The target was the ribonuclease P protein component.

Target sequence: MSTQKQQNTPNFKFPTKEKLKSRKLIGELFADGKSVSSYPVKLIYLPCSLQNTPLKVGVSVPKRNFKSAVDRNRIKRLLREGYRLNKHVIFNNIDKDFALLFLYLGKKMPDYAEIEKSVAEVLAKFYKKVNNEERI

Starting nanobody sequence: QLQLVESGGGLVQAGGSMRLSCAASGTFSILEMGWHRQAPGKQRELVAKIFMVLTEYDDSVKGRFTISRDNTKNTVYLQMNSLKVEDTAVYYCAALPSSPSRPIYWGQGTQVTVSS

Folding the sequences together gives this model.
Amino acid sequence: MSTQKQQNTPNFKFPTKEKLKSRKLIGELFADGKSVSSYPVKLIYLPCSLQNTPLKVGVSVPKRNFKSAVDRNRIKRLLREGYRLNKHVIFNNIDKDFALLFLYLGKKMPDYAEIEKSVAEVLAKFYKKVNNEERI
Amino acid sequence: QLQLVESGGGLVQAGGSMRLSCAASGTFSILEMGWHRQAPGKQRELVAKIFMVLTEYDDSVKGRFTISRDNTKNTVYLQMNSLKVEDTAVYYCAALPSSPSRPIYWGQGTQVTVSS
Repeated sequence: MSTQKQQNTPNFKFPTKEKLKSRKLIGELFADGKSVSSYPVKLIYLPCSLQNTPLKVGVSVPKRNFKSAVDRNRIKRLLREGYRLNKHVIFNNIDKDFALLFLYLGKKMPDYAEIEKSVAEVLAKFYKKVNNEERI
Repeated sequence: QLQLVESGGGLVQAGGSMRLSCAASGTFSILEMGWHRQAPGKQRELVAKIFMVLTEYDDSVKGRFTISRDNTKNTVYLQMNSLKVEDTAVYYCAALPSSPSRPIYWGQGTQVTVSS
């Protein structure tokens, strides 16, 4: 007996089933995806069938802007953290499944406050684009 | 069911400041919150709204009013600075639930009166 209702607990998890790993799907994202931006972050999105999750999410930092793998991995961790802490607003409220890819387009090392703000902004813009809801 | 409780209105001299608050209670997650106002003899109009970190303001209040939200309390605030007589109105809190089948919910309104 361990049924627990989590109405008031936001989902901050980023499990393996939600991670975008398919090279084919990443290719389709770049070829046919739509995008929203809040510099220094760009979000590319594509509707797709995912079966067991509404979202598959990946992150990317171009090697041409950051030569150090340590620096690129740090930025990737910041992007994932920004997504993880903001996903709950949209995760259960979209009608279609999507592949998402967050791109870092900046040339300077960001701090977390900058990244979280830009990730939250592109998520909000994405949600507005894909949902046809009444607005205030 | 969602209920909105506004507070902070009243009388203020032109050039002054006032902060409105609106707390939402209920069983629904809330996507967007904001403020509308209705001056005597006029239609209700958007003042400011906030969705996550995205804010929008009516042109007449930009630079003077600031909307903010405390998601842990489901409370939205409107900081109103450099108030003008034309800001006199009843201010209404609005909330849009996350569920697409739910309507926009409105508060009862709070009077803001700016005297010269």

All structures and binding effects described here were computed predictions, and none was measured.

The first mutant carried S98N in CDR3 of the binder (residues are numbered sequentially along each chain). Ser98 had only grazed the target's Asn93, Tyr127 and Glu133. Predicted affinity was higher, and this mutant became the best design so far. Asn98 itself merely brushed Asn93, but contacts changed elsewhere. The binder's Lys49 gained a salt bridge to target Glu134, while its Leu96 packed against target Arg135 and its Arg102 backbone hydrogen-bonded to the same residue. In exchange, binder Glu32 lost a hydrogen bond to the target's Ile136 backbone, and binder Glu56 lost a salt bridge to target Lys128. The benefit may therefore have been indirect, arising from a better seating against the target's C-terminal tail.

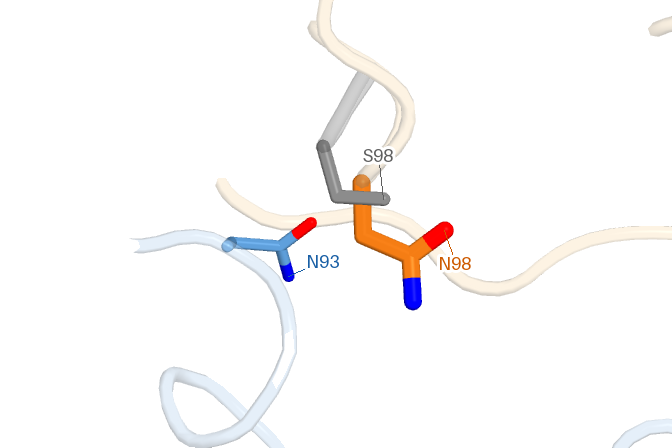
The S98N edit beside target Asn93, with the old side chain in gray, the new one in orange and the target in blue. Throughout, dashed lines are the polar contacts of just the one model drawn; the text goes by what most predictions agree on, which may be fewer bonds.

With Asn98 carried forward, N98R exchanged that residue and its faint contact with target Asn93 for a long, positively charged side chain. This mutant had lower predicted affinity. Arg98 lay against Asn93 and hydrogen-bonded to the backbone of target Val89, but the binder shifted and lost the recently gained contacts with target Glu134 and Arg135. The local gains apparently did not repay those losses.

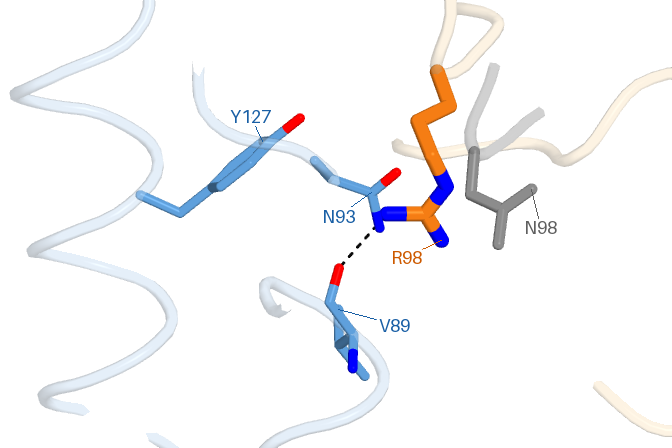
The N98R edit with target Val89, Asn93 and Tyr127.

N98H placed an imidazole ring at the same site, where asparagine had skimmed target Asn93. Predicted affinity was lower than with asparagine. His98 packed against and hydrogen-bonded to the target's Val89 and Asn93, and its backbone bonded to target Tyr127, yet binder Leu96 no longer rested on target Arg135. A well-connected residue could evidently accompany a poorer design, perhaps because it drew CDR3 away from the tail.

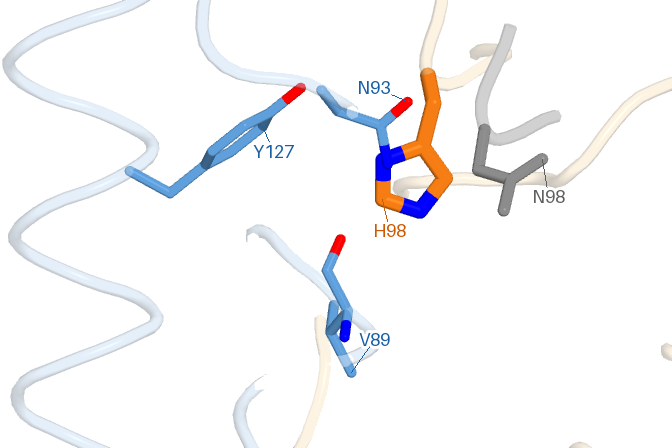
Target Val89, Asn93 and Tyr127 around the N98H edit.

In CDR2, M52N replaced a methionine that lay against Asn86, Val89, Ala120 and Ala124 on the target's helices. The result was a far lower predicted affinity, and the binder could not be placed reliably. Methionine's flexible, nonpolar chain probably suited this largely hydrophobic patch, whereas the shorter asparagine would have left space unfilled and buried a polar amide.

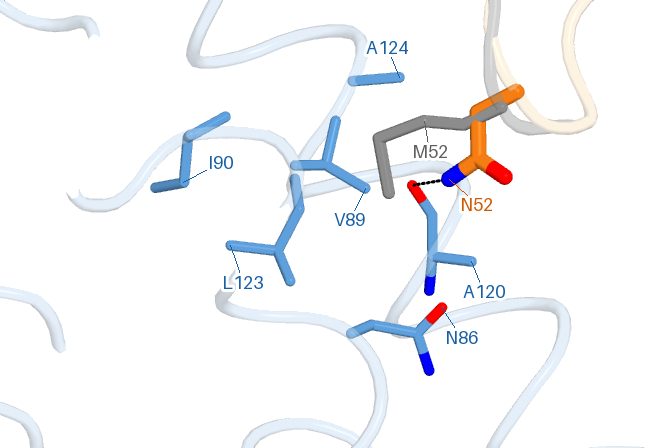
The M52N edit among target residues including Asn86, Val89, Ala120 and Ala124.

The next mutant combined E32R with L54D. Glu32, in CDR1, had formed a salt bridge with target Lys128 and touched Ile136, while Leu54, in CDR2, had rested on target Ala124 and Lys125. Together the edits gave much lower predicted affinity, with no dependable model of the complex. Arginine may have repelled Lys128, and aspartate may have sacrificed useful nonpolar packing, but the two effects could not be separated.

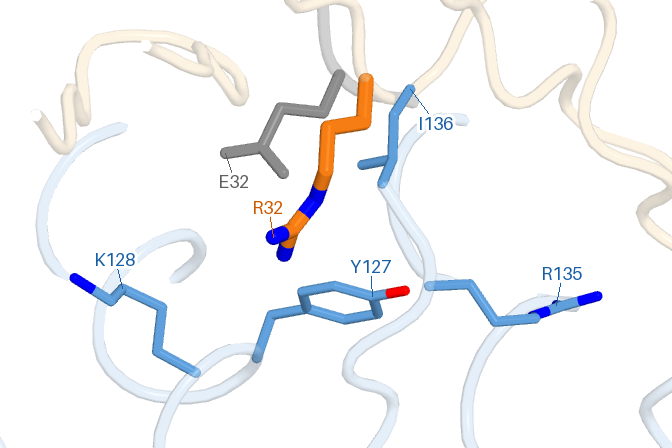
The E32R edit with target Tyr127, Lys128, Arg135 and Ile136.

F51W and I104W introduced two tryptophans at once. Phe51 of CDR2 had contacted the target's Val89, Ala124, Tyr127 and Lys128, and Ile104 of CDR3 had contacted its Arg135 and Ile136. Predicted affinity fell far below that of the best design so far, and no convincing binding arrangement emerged. Since both sites stayed hydrophobic, excess bulk at one or both was a plausible cause.

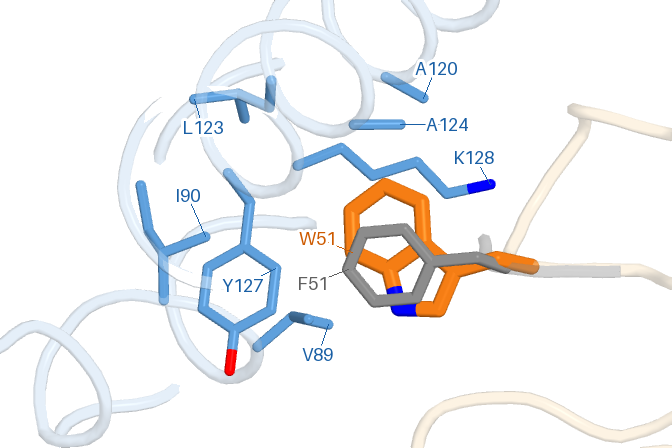
The F51W edit and nearby target residues, including Val89, Ala124, Tyr127 and Lys128.

N98T substituted a small, branched, polar residue for the asparagine that lightly touched target Asn93. The mutant came out lower in predicted affinity. Thr98 made only glancing contact with target Val89 and Asn93, and the links to Glu134 and Arg135 that had arrived with S98N disappeared. Arginine, histidine and threonine had thus all cost the packing of binder Leu96 on target Arg135, suggesting that asparagine supported a loop shape suited to the tail.

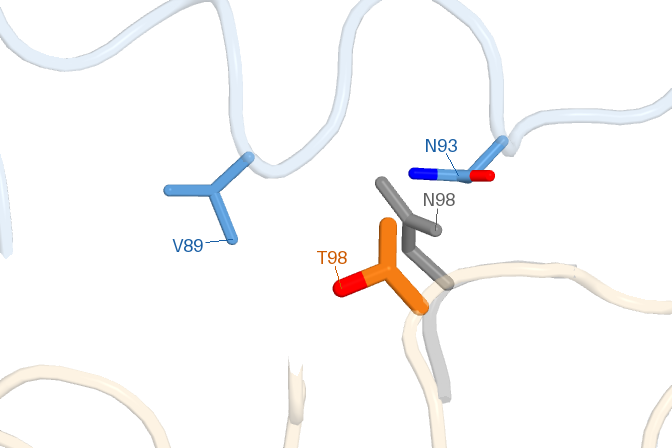
The N98T edit next to target Val89 and Asn93.

E32I put a nonpolar side chain in place of the glutamate that paired with target Lys128 and leaned on Ile136. Lower predicted affinity followed, and the binder's position was too uncertain for new contacts to be read. Isoleucine could not form the salt bridge, which was a likely source of the loss.

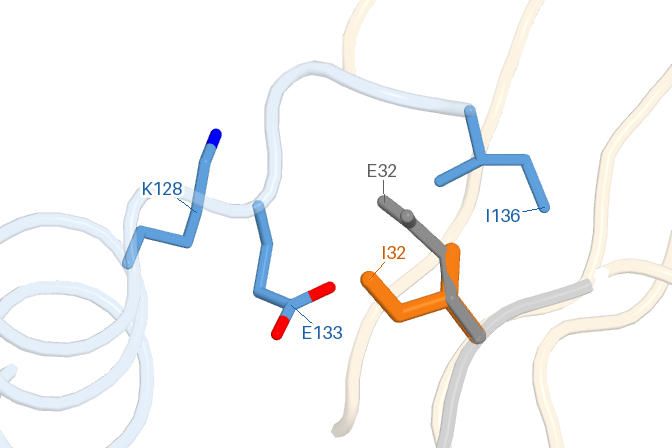
The E32I edit with target Lys128, Glu133 and Ile136.

With I104E, a negative charge replaced the isoleucine that sat against the target's Arg135 and Ile136. Predicted affinity was far lower, and the modelling did not settle on a bound arrangement. Although glutamate could in principle have paired with Arg135, the site seemed to need a nonpolar surface against Ile136 and the aliphatic part of the arginine.

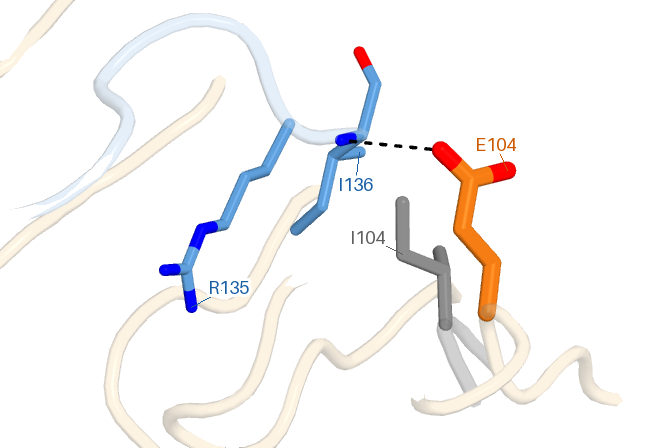
Target Arg135 and Ile136 beside the I104E edit.

E32Y tested an aromatic ring where glutamate had engaged target Lys128 and Ile136. This edit left predicted affinity lower. Tyr32 packed against target Glu133 and Ile136, binder Leu96 also reached Glu133, and binder Glu56 recovered its salt bridge to Lys128. The binder's Lys49 escaped the like charge of Lys128 but lost its bridge to target Glu134, and binder Phe51 lost contact with Lys128. Taken with E32I, this suggested that an acid at position 32 was useful, possibly because it offset the two neighbouring lysines.

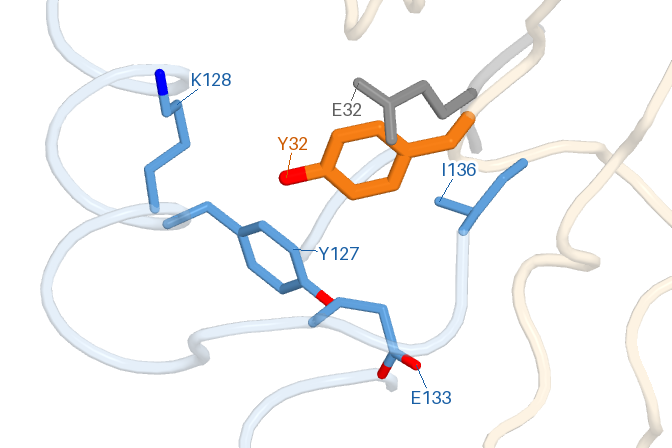
The E32Y edit with target Tyr127, Lys128, Glu133 and Ile136.

F51L and M52N were then combined in CDR2. Phe51 had packed against target Val89, Ala124, Tyr127 and Lys128, and Met52 against Asn86, Val89, Ala120 and Ala124. The double mutant had much lower predicted affinity and no trustworthy placement on the target. M52N alone had caused a large loss and could have accounted for this one, so little could be inferred about leucine at position 51.

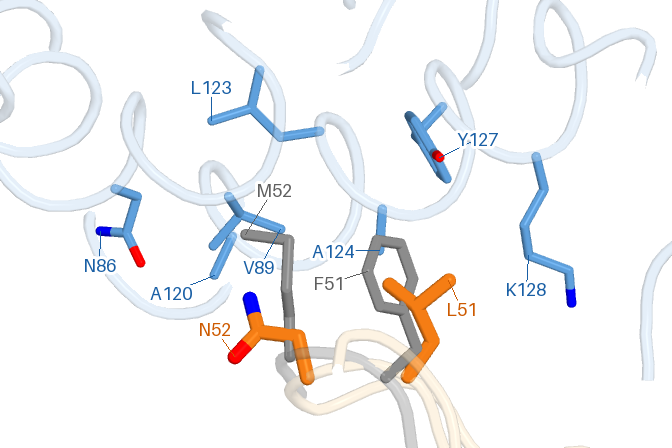
The F51L and M52N edits facing target residues including Asn86, Val89, Ala124 and Tyr127.

Another mutant paired F51L with I104V, reducing both the phenylalanine that met target Val89, Ala124, Tyr127 and Lys128 and the isoleucine that met Arg135 and Ile136. Predicted affinity was higher, and both edits joined S98N in the best design so far. Leu51 gave up Val89 but kept its other partners, and Val104 retained those of isoleucine. Meanwhile, binder Asn98 came to pack on target Val89 and to hydrogen-bond with the backbones of His88 and Val89. Smaller side chains that remained hydrophobic may have let CDR3 settle closer, although neither edit could be credited alone.

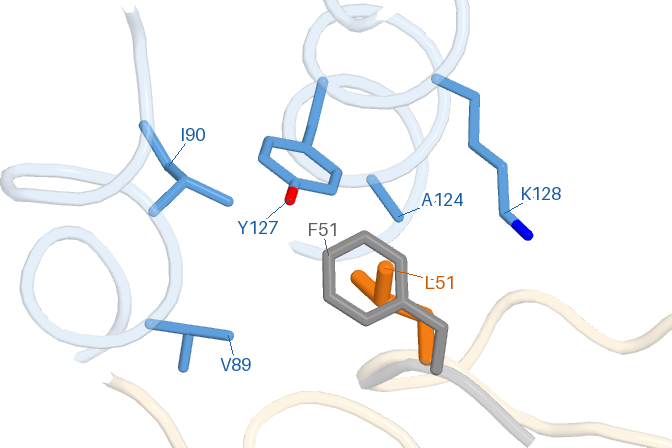
The F51L edit with target Val89, Ile90, Ala124, Tyr127 and Lys128.

On this background, S29T added a methyl group to a CDR1 serine that had no consistent contact with the target. The mutant showed far higher predicted affinity and became the best design so far. Thr29 packed against target His88 and Val89. Binder Asn98 released Val89 and traded its hydrogen bond to target Asn93 for one made through its own backbone. Threonine probably extended the interface by supplying a little nonpolar surface while retaining a hydroxyl group.

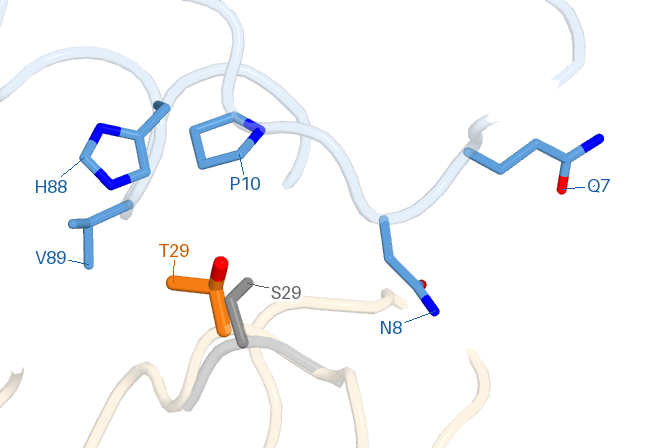
The S29T edit near target Gln7, Asn8, Pro10, His88 and Val89.

L31F and A94W were next introduced together. Leu31 of CDR1 had lain against target Val89 and Tyr127, and Ala94 of CDR3 against target Ile136. For this pair, predicted affinity was far lower, and the complex could not be modelled with confidence. One or both aromatic rings probably crowded a site that the smaller residue had already filled.

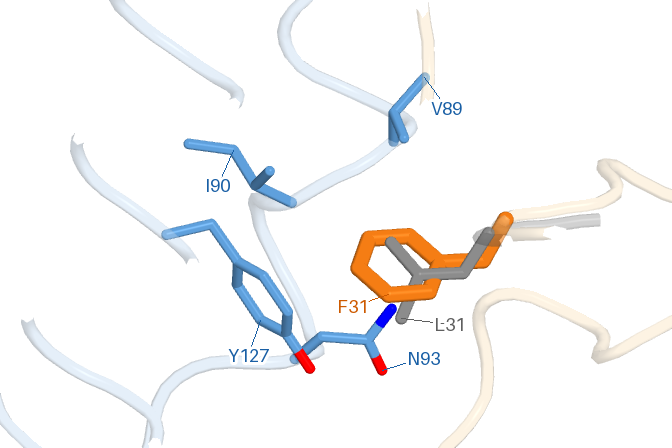
The L31F edit with target Val89, Ile90, Asn93 and Tyr127.

P103I replaced a CDR3 proline that scarcely reached target Arg135. Predicted affinity was essentially unchanged, and the edit was not kept. Ile103 made no lasting contact with the target, although the binder's His36, Leu54 and Arg102 gained contacts with the target's Ile136, Lys128 and Asn93, respectively. The contacts did not explain why these additions brought no benefit.

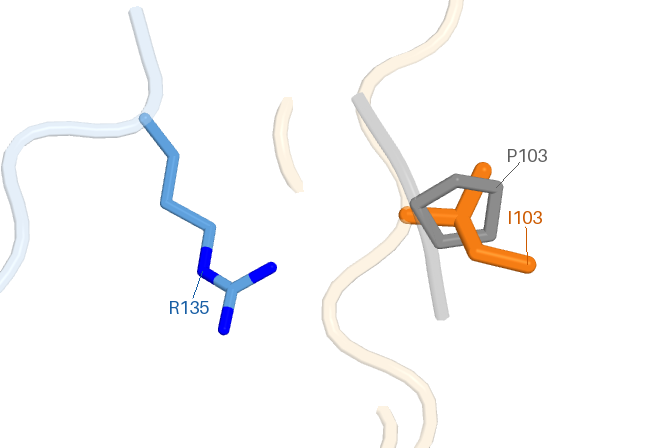
The P103I edit beside target Arg135.

The best design overall carried S29T, F51L, S98N and I104V. Its predicted affinity was far higher than that of the starting nanobody, and its interface was modelled with confidence.

Final sequence: QLQLVESGGGLVQAGGSMRLSCAASGTFTILEMGWHRQAPGKQRELVAKILMVLTEYDDSVKGRFTISRDNTKNTVYLQMNSLKVEDTAVYYCAALPNSPSRPVYWGQGTQVTVSS

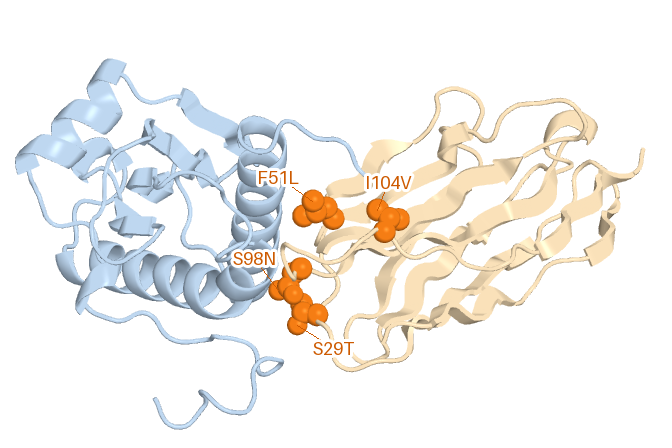
The whole final complex, with the target in pale blue, the binder in pale orange and the side chains that differ from the start as orange spheres.

Taken together, the predictions favored a binder that held both the target's helical face and its C-terminal tail. On the helices, they favored threonine at binder position 29 against target His88 and Val89, with nonpolar Leu31, Leu51, Met52, Val53 and Leu54 covering target Val89 and the stretch from Ala120 to Lys128. At the tail, they favored the binder's compact, nonpolar Ala94, Leu96 and Val104 around target Arg135 and Ile136. The preferred polar residues were glutamate at position 32, paired with target Lys128, and asparagine at position 98, near target His88 and Asn93. Binder Lys49 also bridged to target Glu134, though it was never varied.

The predictions disfavored a short polar residue at position 52, an acid at 104, removal of the acid at 32, and arginine, histidine or threonine in place of Asn98. Both mutants that put larger aromatics into pairs of packed sites also fared badly. Small, chemically conservative edits produced every gain in predicted affinity, and extra contacts at one residue were no guarantee of improvement when others were lost.